Student: The target is a putative quinol monooxygenase from Enterococcus viikkiensis, possibly just one domain of it, and the binder is an antibody Fv.

Target sequence: MIIVNAKFQVKPEKRDEFLSDIKKLITYTKAELGNLTYDLYQETEDENSFMMVENWEDESSAQAHSQSLPFLEFSEKVASYSARKPELKVARMN

Starting design: VH: QVQLQQSGPGLVKPSQTLSLTCAISGDTKSYKEFFWNWIRQSPSRGLEWLGRIHFLYPGLNDYALSVKSRITINPDTSKNQFSLQLNSVTPEDTAVYYCAREVPYIFKYFDIWGQGTLVTVSS VL: DIQMTQSPSSLSASVGDRVTITCRASQTVDYLLAWYQQKPGKAPKLLIYAADNLESGVPSRFSGSGSGTDFTLTISSLQPEDFATYYCQQSSSGLTFGQGTKVEIK

Folding the sequences together gives this model.
Amino acid sequence: MIIVNAKFQVKPEKRDEFLSDIKKLITYTKAELGNLTYDLYQETEDENSFMMVENWEDESSAQAHSQSLPFLEFSEKVASYSARKPELKVARMN
Amino acid sequence: QVQLQQSGPGLVKPSQTLSLTCAISGDTKSYKEFFWNWIRQSPSRGLEWLGRIHFLYPGLNDYALSVKSRITINPDTSKNQFSLQLNSVTPEDTAVYYCAREVPYIFKYFDIWGQGTLVTVSS
Amino acid sequence: DIQMTQSPSSLSASVGDRVTITCRASQTVDYLLAWYQQKPGKAPKLLIYAADNLESGVPSRFSGSGSGTDFTLTISSLQPEDFATYYCQQSSSGLTFGQGTKVEIK
Repeated sequence: MIIVNAKFQVKPEKRDEFLSDIKKLITYTKAELGNLTYDLYQETEDENSFMMVENWEDESSAQAHSQSLPFLEFSEKVASYSARKPELKVARMN
Repeated sequence: QVQLQQSGPGLVKPSQTLSLTCAISGDTKSYKEFFWNWIRQSPSRGLEWLGRIHFLYPGLNDYALSVKSRITINPDTSKNQFSLQLNSVTPEDTAVYYCAREVPYIFKYFDIWGQGTLVTVSS
Repeated sequence: DIQMTQSPSSLSASVGDRVTITCRASQTVDYLLAWYQQKPGKAPKLLIYAADNLESGVPSRFSGSGSGTDFTLTISSLQPEDFATYYCQQSSSGLTFGQGTKVEIK
């Protein structure tokens, strides 16, 4: 199992656009083969701070997601939302 | 260990078409999932991005405004290659031409480059 | 087009010196900035991506910093093999390179 945590700090004026766009990605991703979890969480004390929590059956499933058209389209816009560079952490669970 | 090998003529006459090919080796399955770029370098203009393609999603293709009317970049999946055609060249198109792989994730950069091809435009 | 301006255009330094090269964008590029090293007759080689991420296999004496419009490449202790030209590149809107900074070893 592959665990991915992706932390986003968004610009306040871009938050609604970020949420609209990432909702489309979430919908697509939950239907992908090998996706176990794909949920966005908002920080209680900062309405512009978010964590995507992802669980994938294997590395192949996670890789296919990162190369999908919906992910590529979202990725083209990520810097425009970002107040800070996104942080990605990946762990492998046996 | 992806490698890029460039080929094509090093001399082109003014008003003709510059044609180069970039062959992708070392990964026959995943290369279609990257952006593939052409960049050129000259003493007068430095490094200049020309354009990029995606083998699977041509709607994501993009070209530099300075060459958009003259440039074509074509994929060739049967040969694991992509090409550059630049029409109506002038001596100002003389440069070293590079192909390059762009990583498509949230951090856009060129991680793998071809060896470079000097193309001289002169009569 | 976003214009990228590097400073200085060239410099000379001794082995062991700390070298700092700057890159300024004409408008914000957020964190979408990469640094490349180019030696004569060779293709550029990636050093830093996303402003401050060191590429695998690049020596730790190289570091990047900055965001928005102002960026810095630092070589903490210059080595003889660091003689090269260094380029910044933005990918926020189109793709543009700085004019380069030539580093010469005394």

How does this design sit?

Tutor: Numbering each chain sequentially, the heavy-chain loops lie along a largely helical stretch from target Ser66 to Val78, where heavy-chain Arg52 and Lys108 form salt bridges with target Glu76. The light chain meets target Ala79, Lys85 and Pro86 and reaches Lys11. All structures and outcomes here are model predictions, untested by experiment.

Student: The first trial changes heavy-chain Gly59, which has no stable target contact, to Glu. Should we expect a gain of binding?

Tutor: Yes, it gains predicted binding and becomes the working design. Glu59 rests against target Leu69, although heavy-chain Glu33 loses its hydrogen bond to target Gln67. The new side chain probably helps by covering a nonpolar surface that glycine cannot reach.

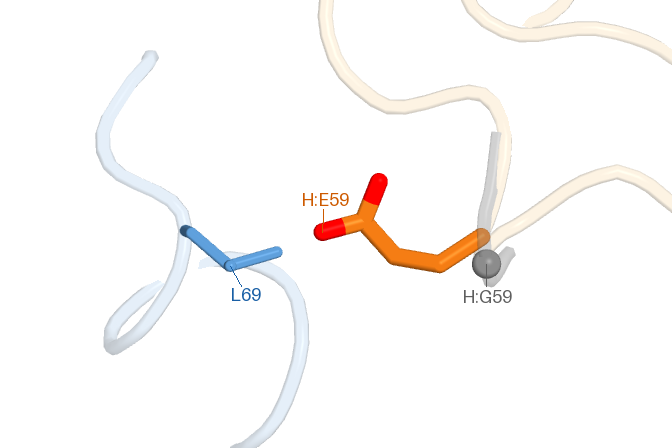
Heavy-chain Gly59 to Glu beside target Leu69, with the old side chain gray, the new one orange and target residues blue. Each close-up shows one of several predicted models, with close polar atoms joined by dashes; a bond that most other predictions lack is treated as absent in the text.

Student: Next come heavy-chain Tyr105 to Phe and light-chain Tyr31 to Trp. Tyr105 now touches target Phe71 and Leu88, and Tyr31 touches target Ala79, Lys85 and Pro86. Is the modelled binding tighter or looser?

Tutor: Tighter, in the prediction, so both edits stay. Each keeps its contacts, with Phe105 adding target Ser75 and Trp31 adding target Ser82 and Arg84. The broader tryptophan ring plausibly covers more of that loop, but either edit could be responsible.

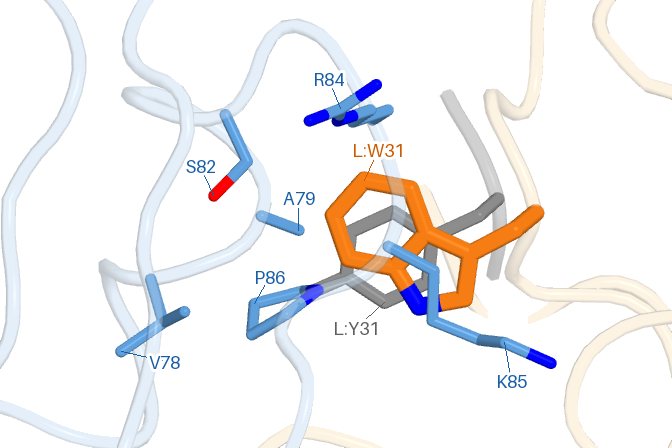
Light-chain Tyr31 to Trp among target Val78, Ala79, Ser82, Arg84, Lys85 and Pro86.

Student: Heavy-chain Arg52 pairs with target Glu76, and heavy-chain Tyr57 lies against target Ser68, Leu69 and Leu72. If I introduce Arg52 to Tyr and Tyr57 to Phe, does predicted binding go down?

Tutor: Yes, it drops sharply, and the working design stands. No reliable bound arrangement emerges, so there are no new contacts to describe. Losing the salt bridge is a plausible cause, though the missing hydroxyl at 57 could also matter.

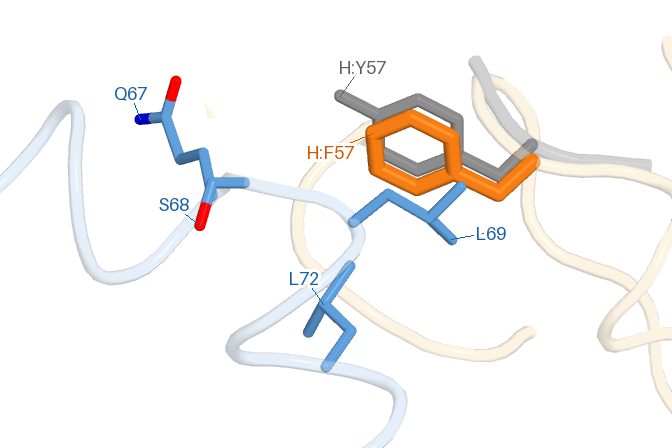
Heavy-chain Tyr57 to Phe near target Gln67, Ser68, Leu69 and Leu72.

Student: Heavy-chain Lys108 presses against target Glu76 and forms a salt bridge with it. Hypothetically, would Lys108 to Arg make binding worse or better?

Tutor: Worse, by the prediction, so Lys stays. Arg108 finds no lasting target contact despite its positive charge. Its wide, flat tip may not fit where lysine's compact amine does.

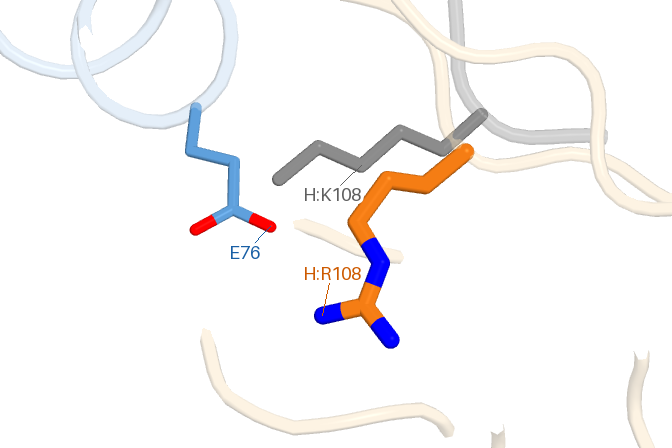
Heavy-chain Lys108 to Arg beside target Glu76.

Student: Take heavy-chain Arg52 to Leu, at the bridge to target Glu76, with heavy-chain Leu60 to Phe, which starts against target Leu69 and Leu72. Is that a predicted gain?

Tutor: No, it is a large predicted loss, and neither edit is kept. Leu52 has no stable contact, while Phe60 keeps both leucines and adds target Glu76. Other contacts shift, with some lost at target Gln63, Gln67 and Ser68. A ring beside Glu76 probably cannot replace a countercharge, though the edits are not separated.

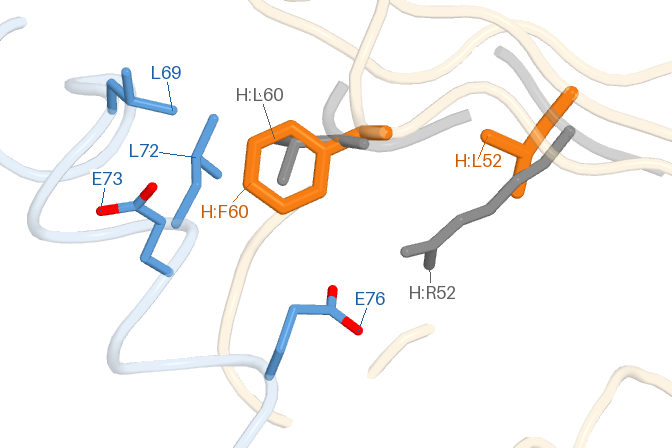
Heavy-chain Leu60 to Phe and Arg52 to Leu near target Leu69, Leu72, Glu73 and Glu76.

Student: Heavy-chain Ile106 touches target Val78 and Pro86, while heavy-chain Phe107 has no consistent contact at this stage. With Ile106 to Leu and Phe107 to Trp, is the binder tighter or looser?

Tutor: Neither; predicted affinity roughly matches the working design, which is unchanged. Leu106 covers the same residues and Trp107 reaches target Lys85, but heavy-chain Lys108 loses its snug fit against target Glu76. These small shifts may cancel.

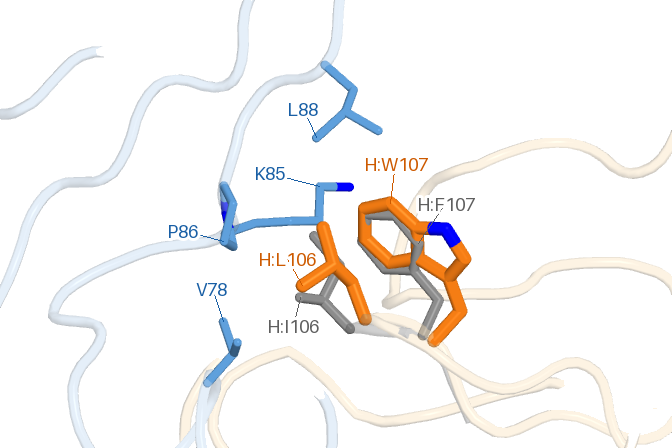
Heavy-chain Ile106 to Leu and Phe107 to Trp near target Val78, Lys85, Pro86 and Leu88.

Student: Heavy-chain Phe105 meets target Phe71, Ser75 and Leu88, and light-chain Asn53 hydrogen-bonds to target Lys85. If I introduce Phe105 to Trp and Asn53 to Asp, does binding go down?

Tutor: No, predicted binding holds about steady, and the pair is set aside. Trp105 gives up Ser75, heavy-chain Ile106 gains target Leu88, and Asp53 forms a salt bridge with Lys85. That lysine already pairs with light-chain Asp52, so another acid may add little.

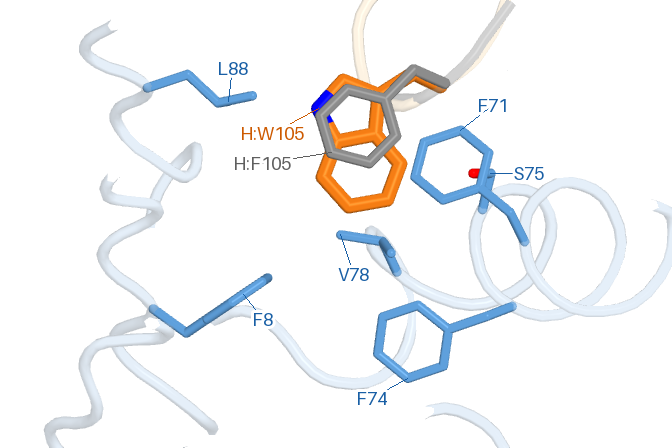
Heavy-chain Phe105 to Trp among target Phe8, Phe71, Phe74, Ser75, Val78 and Leu88.

Student: What about light-chain Asp52 to Ser and Asn53 to Gln, which currently supply a salt bridge and a hydrogen bond to target Lys85? Would binding be worse or better?

Tutor: Far worse in the prediction, so both originals remain. The antibody has no dependable placement on the target. Serine removes the charge and glutamine lengthens the amide's reach, which together may undo the grip on Lys85.

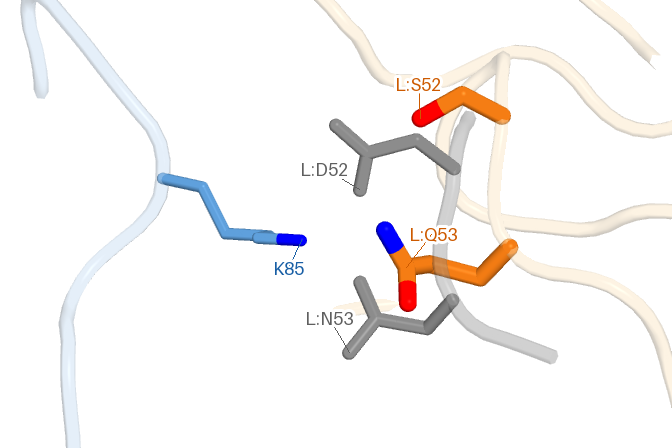
Light-chain Asn53 to Gln and Asp52 to Ser around target Lys85.

Student: Heavy-chain Glu33 currently hydrogen-bonds to target Gln63, and heavy-chain Phe105 touches target Phe71, Ser75 and Leu88. Do Glu33 to Ile and Phe105 to Val count as a gain?

Tutor: No, the pair loses predicted binding and is dropped. Ile33 trades the hydrogen bond for contact with target Gln67, and Val105 keeps only Phe71. Heavy-chain Lys32 and Lys108 also lose packing against target Gln67 and Glu76, respectively. The cost could come from either edit or these knock-on changes.

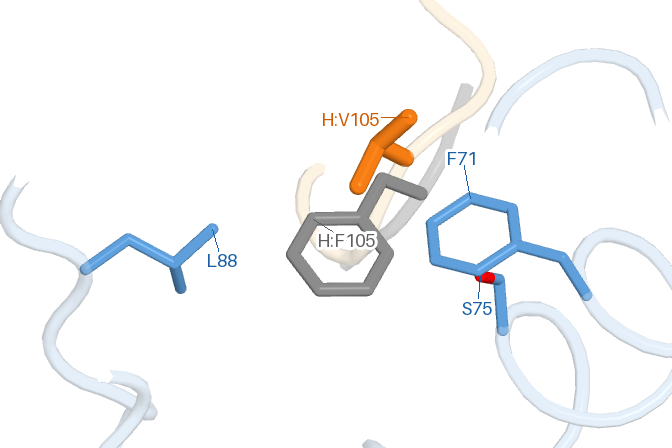
Heavy-chain Phe105 to Val near target Phe71, Ser75 and Leu88.

Student: Light-chain Leu32 rests on target Ala79. Is the Leu32 to Gly variant tighter or looser?

Tutor: Much looser, as modelled, so Leu stays. No trustworthy complex is predicted. That contact alone seems too modest to explain the drop; leucine may also support its loop and the neighbouring light-chain Trp31.

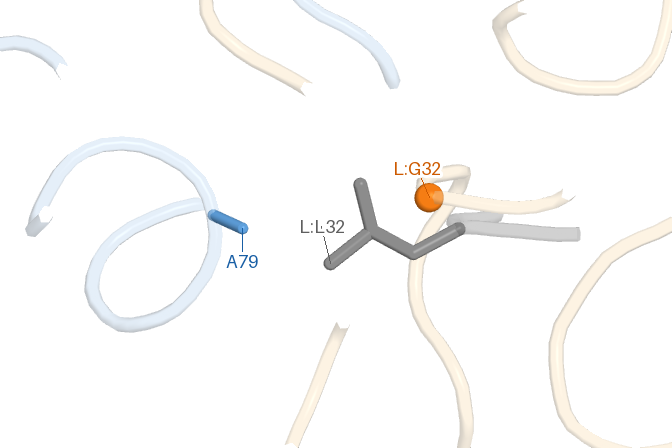
Light-chain Leu32 to Gly beside target Ala79.

Student: Heavy-chain Lys32 leans on target Gln67, and heavy-chain Tyr57 on target Ser68, Leu69 and Leu72. If I introduce Lys32 to Gly and Tyr57 to His, does binding go down?

Tutor: No, predicted binding goes up, and this becomes the working design. Gly32 only grazes the target. His57 keeps Leu69 and hydrogen-bonds to the backbone of Gln67 and Leu69, while heavy-chain Pro104 gains target Leu72. A smaller polar ring may suit that exposed backbone, though the glycine could share the credit.

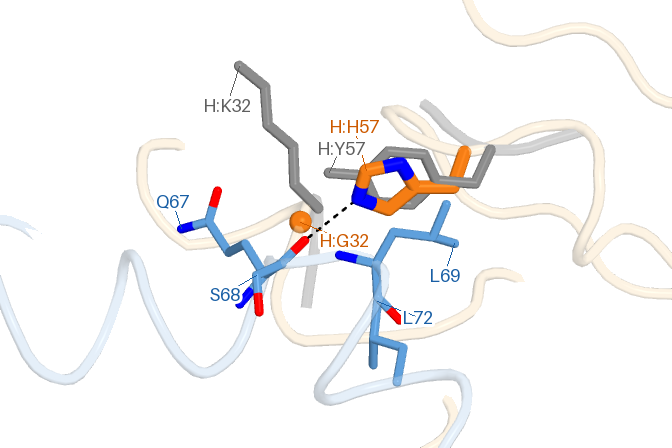
Heavy-chain Tyr57 to His and Lys32 to Gly near target Gln67, Ser68, Leu69 and Leu72.

Student: Now heavy-chain Phe105 to Gly, at the contact with target Phe71, Ser75 and Leu88, plus heavy-chain Phe110 to Leu, which starts without a stable target contact. Would binding be worse or better?

Tutor: Better, the prediction says, and both are carried forward. Gly105 just brushes Ser75, and Leu110 still has no stable contact. Heavy-chain Ile106 gains target Phe8, heavy-chain Phe107 gains target Pro86, and light-chain Asp30 replaces Leu32 against target Ala79. Heavy-chain His57 loses its hydrogen bond to target Leu69. The loop may settle differently, through glycine's flexibility or altered packing at 110.

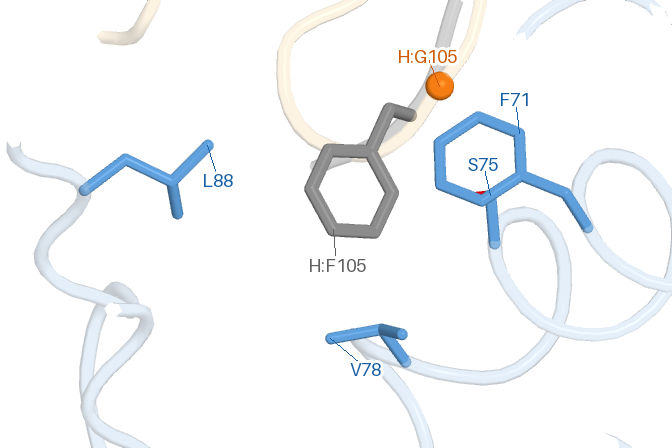
Heavy-chain Phe105 to Gly near target Phe71, Ser75, Val78 and Leu88.

Student: Heavy-chain Lys108 bridges to target Glu76, while light-chain Ser92 has no regular contact. Should Lys108 to Arg with Ser92 to Tyr be considered a gain?

Tutor: No, it loses predicted binding, and the working design stays. Arg108 only skims target Glu76 and Ala79, and Tyr92 hardly reaches Ala79. Some contacts form elsewhere, but those just gained at target Phe8, Pro86 and Ala79 disappear. As with Arg108 alone, the lost salt bridge is a likely contributor.

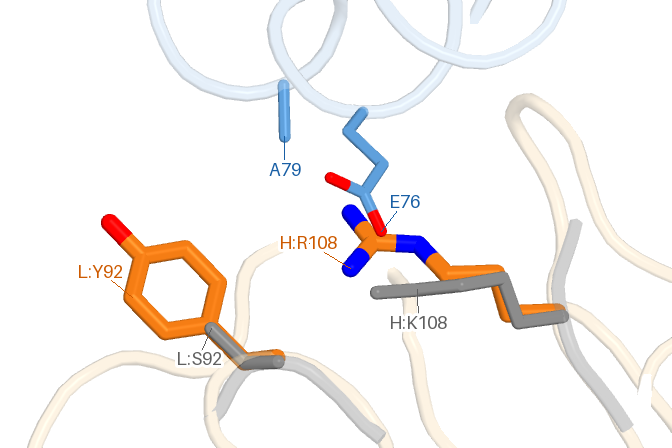
Heavy-chain Lys108 to Arg and light-chain Ser92 to Tyr near target Glu76 and Ala79.

Student: Heavy-chain Glu33 now lies against target Gln63 and Gln67, and heavy-chain Phe34 has no persistent contact. Do Glu33 to Arg and Phe34 to Tyr bind tighter or looser?

Tutor: Neither; computed affinity is about the same, so they are not adopted. Arg33 touches Gln63 and makes a backbone hydrogen bond with Gln67, while Tyr34 adds no stable contact. The uncharged glutamines seem to accept a long polar neighbour of either charge.

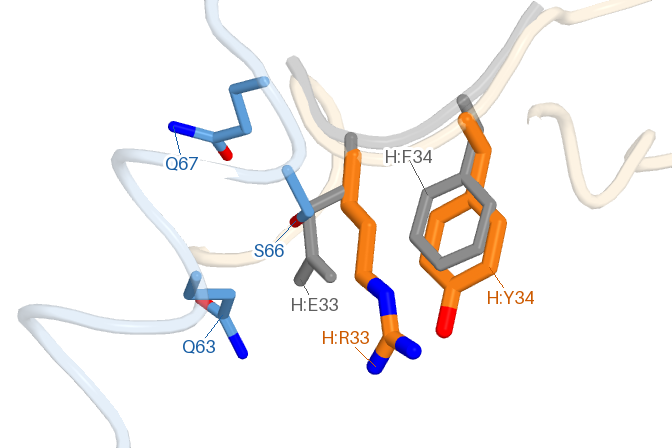
Heavy-chain Glu33 to Arg and Phe34 to Tyr near target Gln63, Ser66 and Gln67.

Student: By now heavy-chain Arg52 only grazes target Glu76, while heavy-chain Phe107 covers target Lys85, Pro86 and Leu88. If I introduce Arg52 to Ile and Phe107 to Ala, does binding go down?

Tutor: Yes, predicted binding drops steeply, and both are discarded. Neither new residue holds a contact; heavy-chain Ile106 also loses target Phe8, and light-chain Trp31 loses target Val78. Alanine probably leaves a gap where the ring sat, though removing Arg52's charge may matter too.

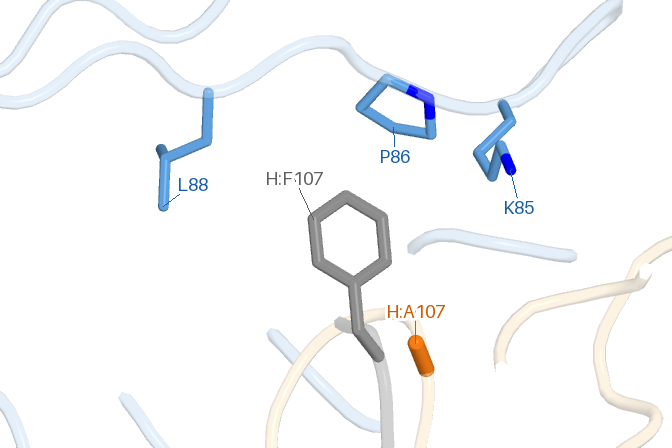
Heavy-chain Phe107 to Ala near target Lys85, Pro86 and Leu88.

Student: Heavy-chain Glu59 touches target Leu69, and heavy-chain Phe107 covers target Lys85, Pro86 and Leu88. Would Glu59 to Leu with Phe107 to Ile be worse or better?

Tutor: Much worse in predicted binding, so the working design stands. Neither replacement keeps a stable contact, although light-chain Leu32 regains target Ala79. Being nonpolar is apparently not enough; reach and shape may count at either position.

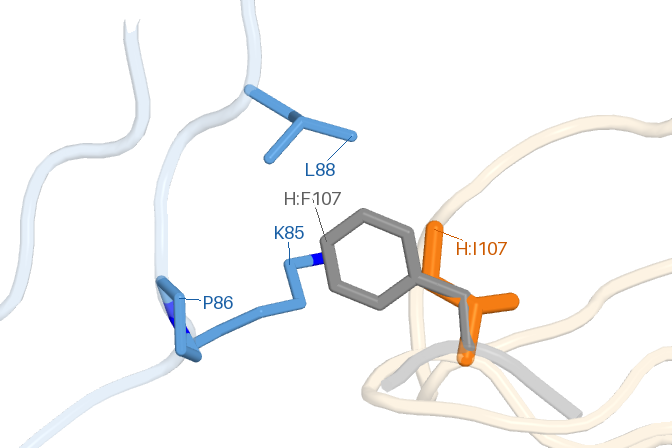
Heavy-chain Phe107 to Ile near target Lys85, Pro86 and Leu88.

Student: Which design is best overall?

Tutor: The one from trial 12, with a confidently modelled interface and far better predicted binding than the start. It carries heavy-chain Lys32 to Gly, Tyr57 to His, Gly59 to Glu, Phe105 to Gly and Phe110 to Leu, plus light-chain Tyr31 to Trp.

Final design: VH: QVQLQQSGPGLVKPSQTLSLTCAISGDTKSYGEFFWNWIRQSPSRGLEWLGRIHFLHPELNDYALSVKSRITINPDTSKNQFSLQLNSVTPEDTAVYYCAREVPGIFKYLDIWGQGTLVTVSS VL: DIQMTQSPSSLSASVGDRVTITCRASQTVDWLLAWYQQKPGKAPKLLIYAADNLESGVPSRFSGSGSGTDFTLTISSLQPEDFATYYCQQSSSGLTFGQGTKVEIK

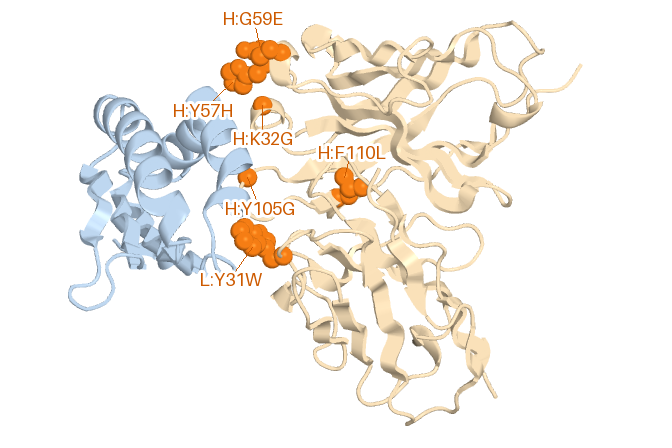
The whole final complex, with the target pale blue, the binder pale orange and side chains that differ from the start as orange spheres.

Student: So what does this target want from a binder?

Tutor: The predictions favor well-placed charges: lysine at heavy-chain 108 for target Glu76, and aspartate at light-chain 52, beside Asn53, for target Lys85. They favor covering target Leu69 and Leu72 with heavy-chain Glu59 and Leu60, with His57 bonding to the nearby backbone. The patch from target Val78 to Leu88 suits an aliphatic residue at heavy-chain 106 and aromatic rings at heavy-chain 107 and light-chain 31. Heavy-chain 105 needs no ring, at least alongside Leu110.

They disfavor arginine at heavy-chain 108 and glycine at light-chain 32. They also argue against replacing heavy-chain Arg52, swapping heavy-chain Phe107 for a smaller nonaromatic residue, or changing light-chain Asp52 and Asn53 together, although those warnings all rest on paired edits.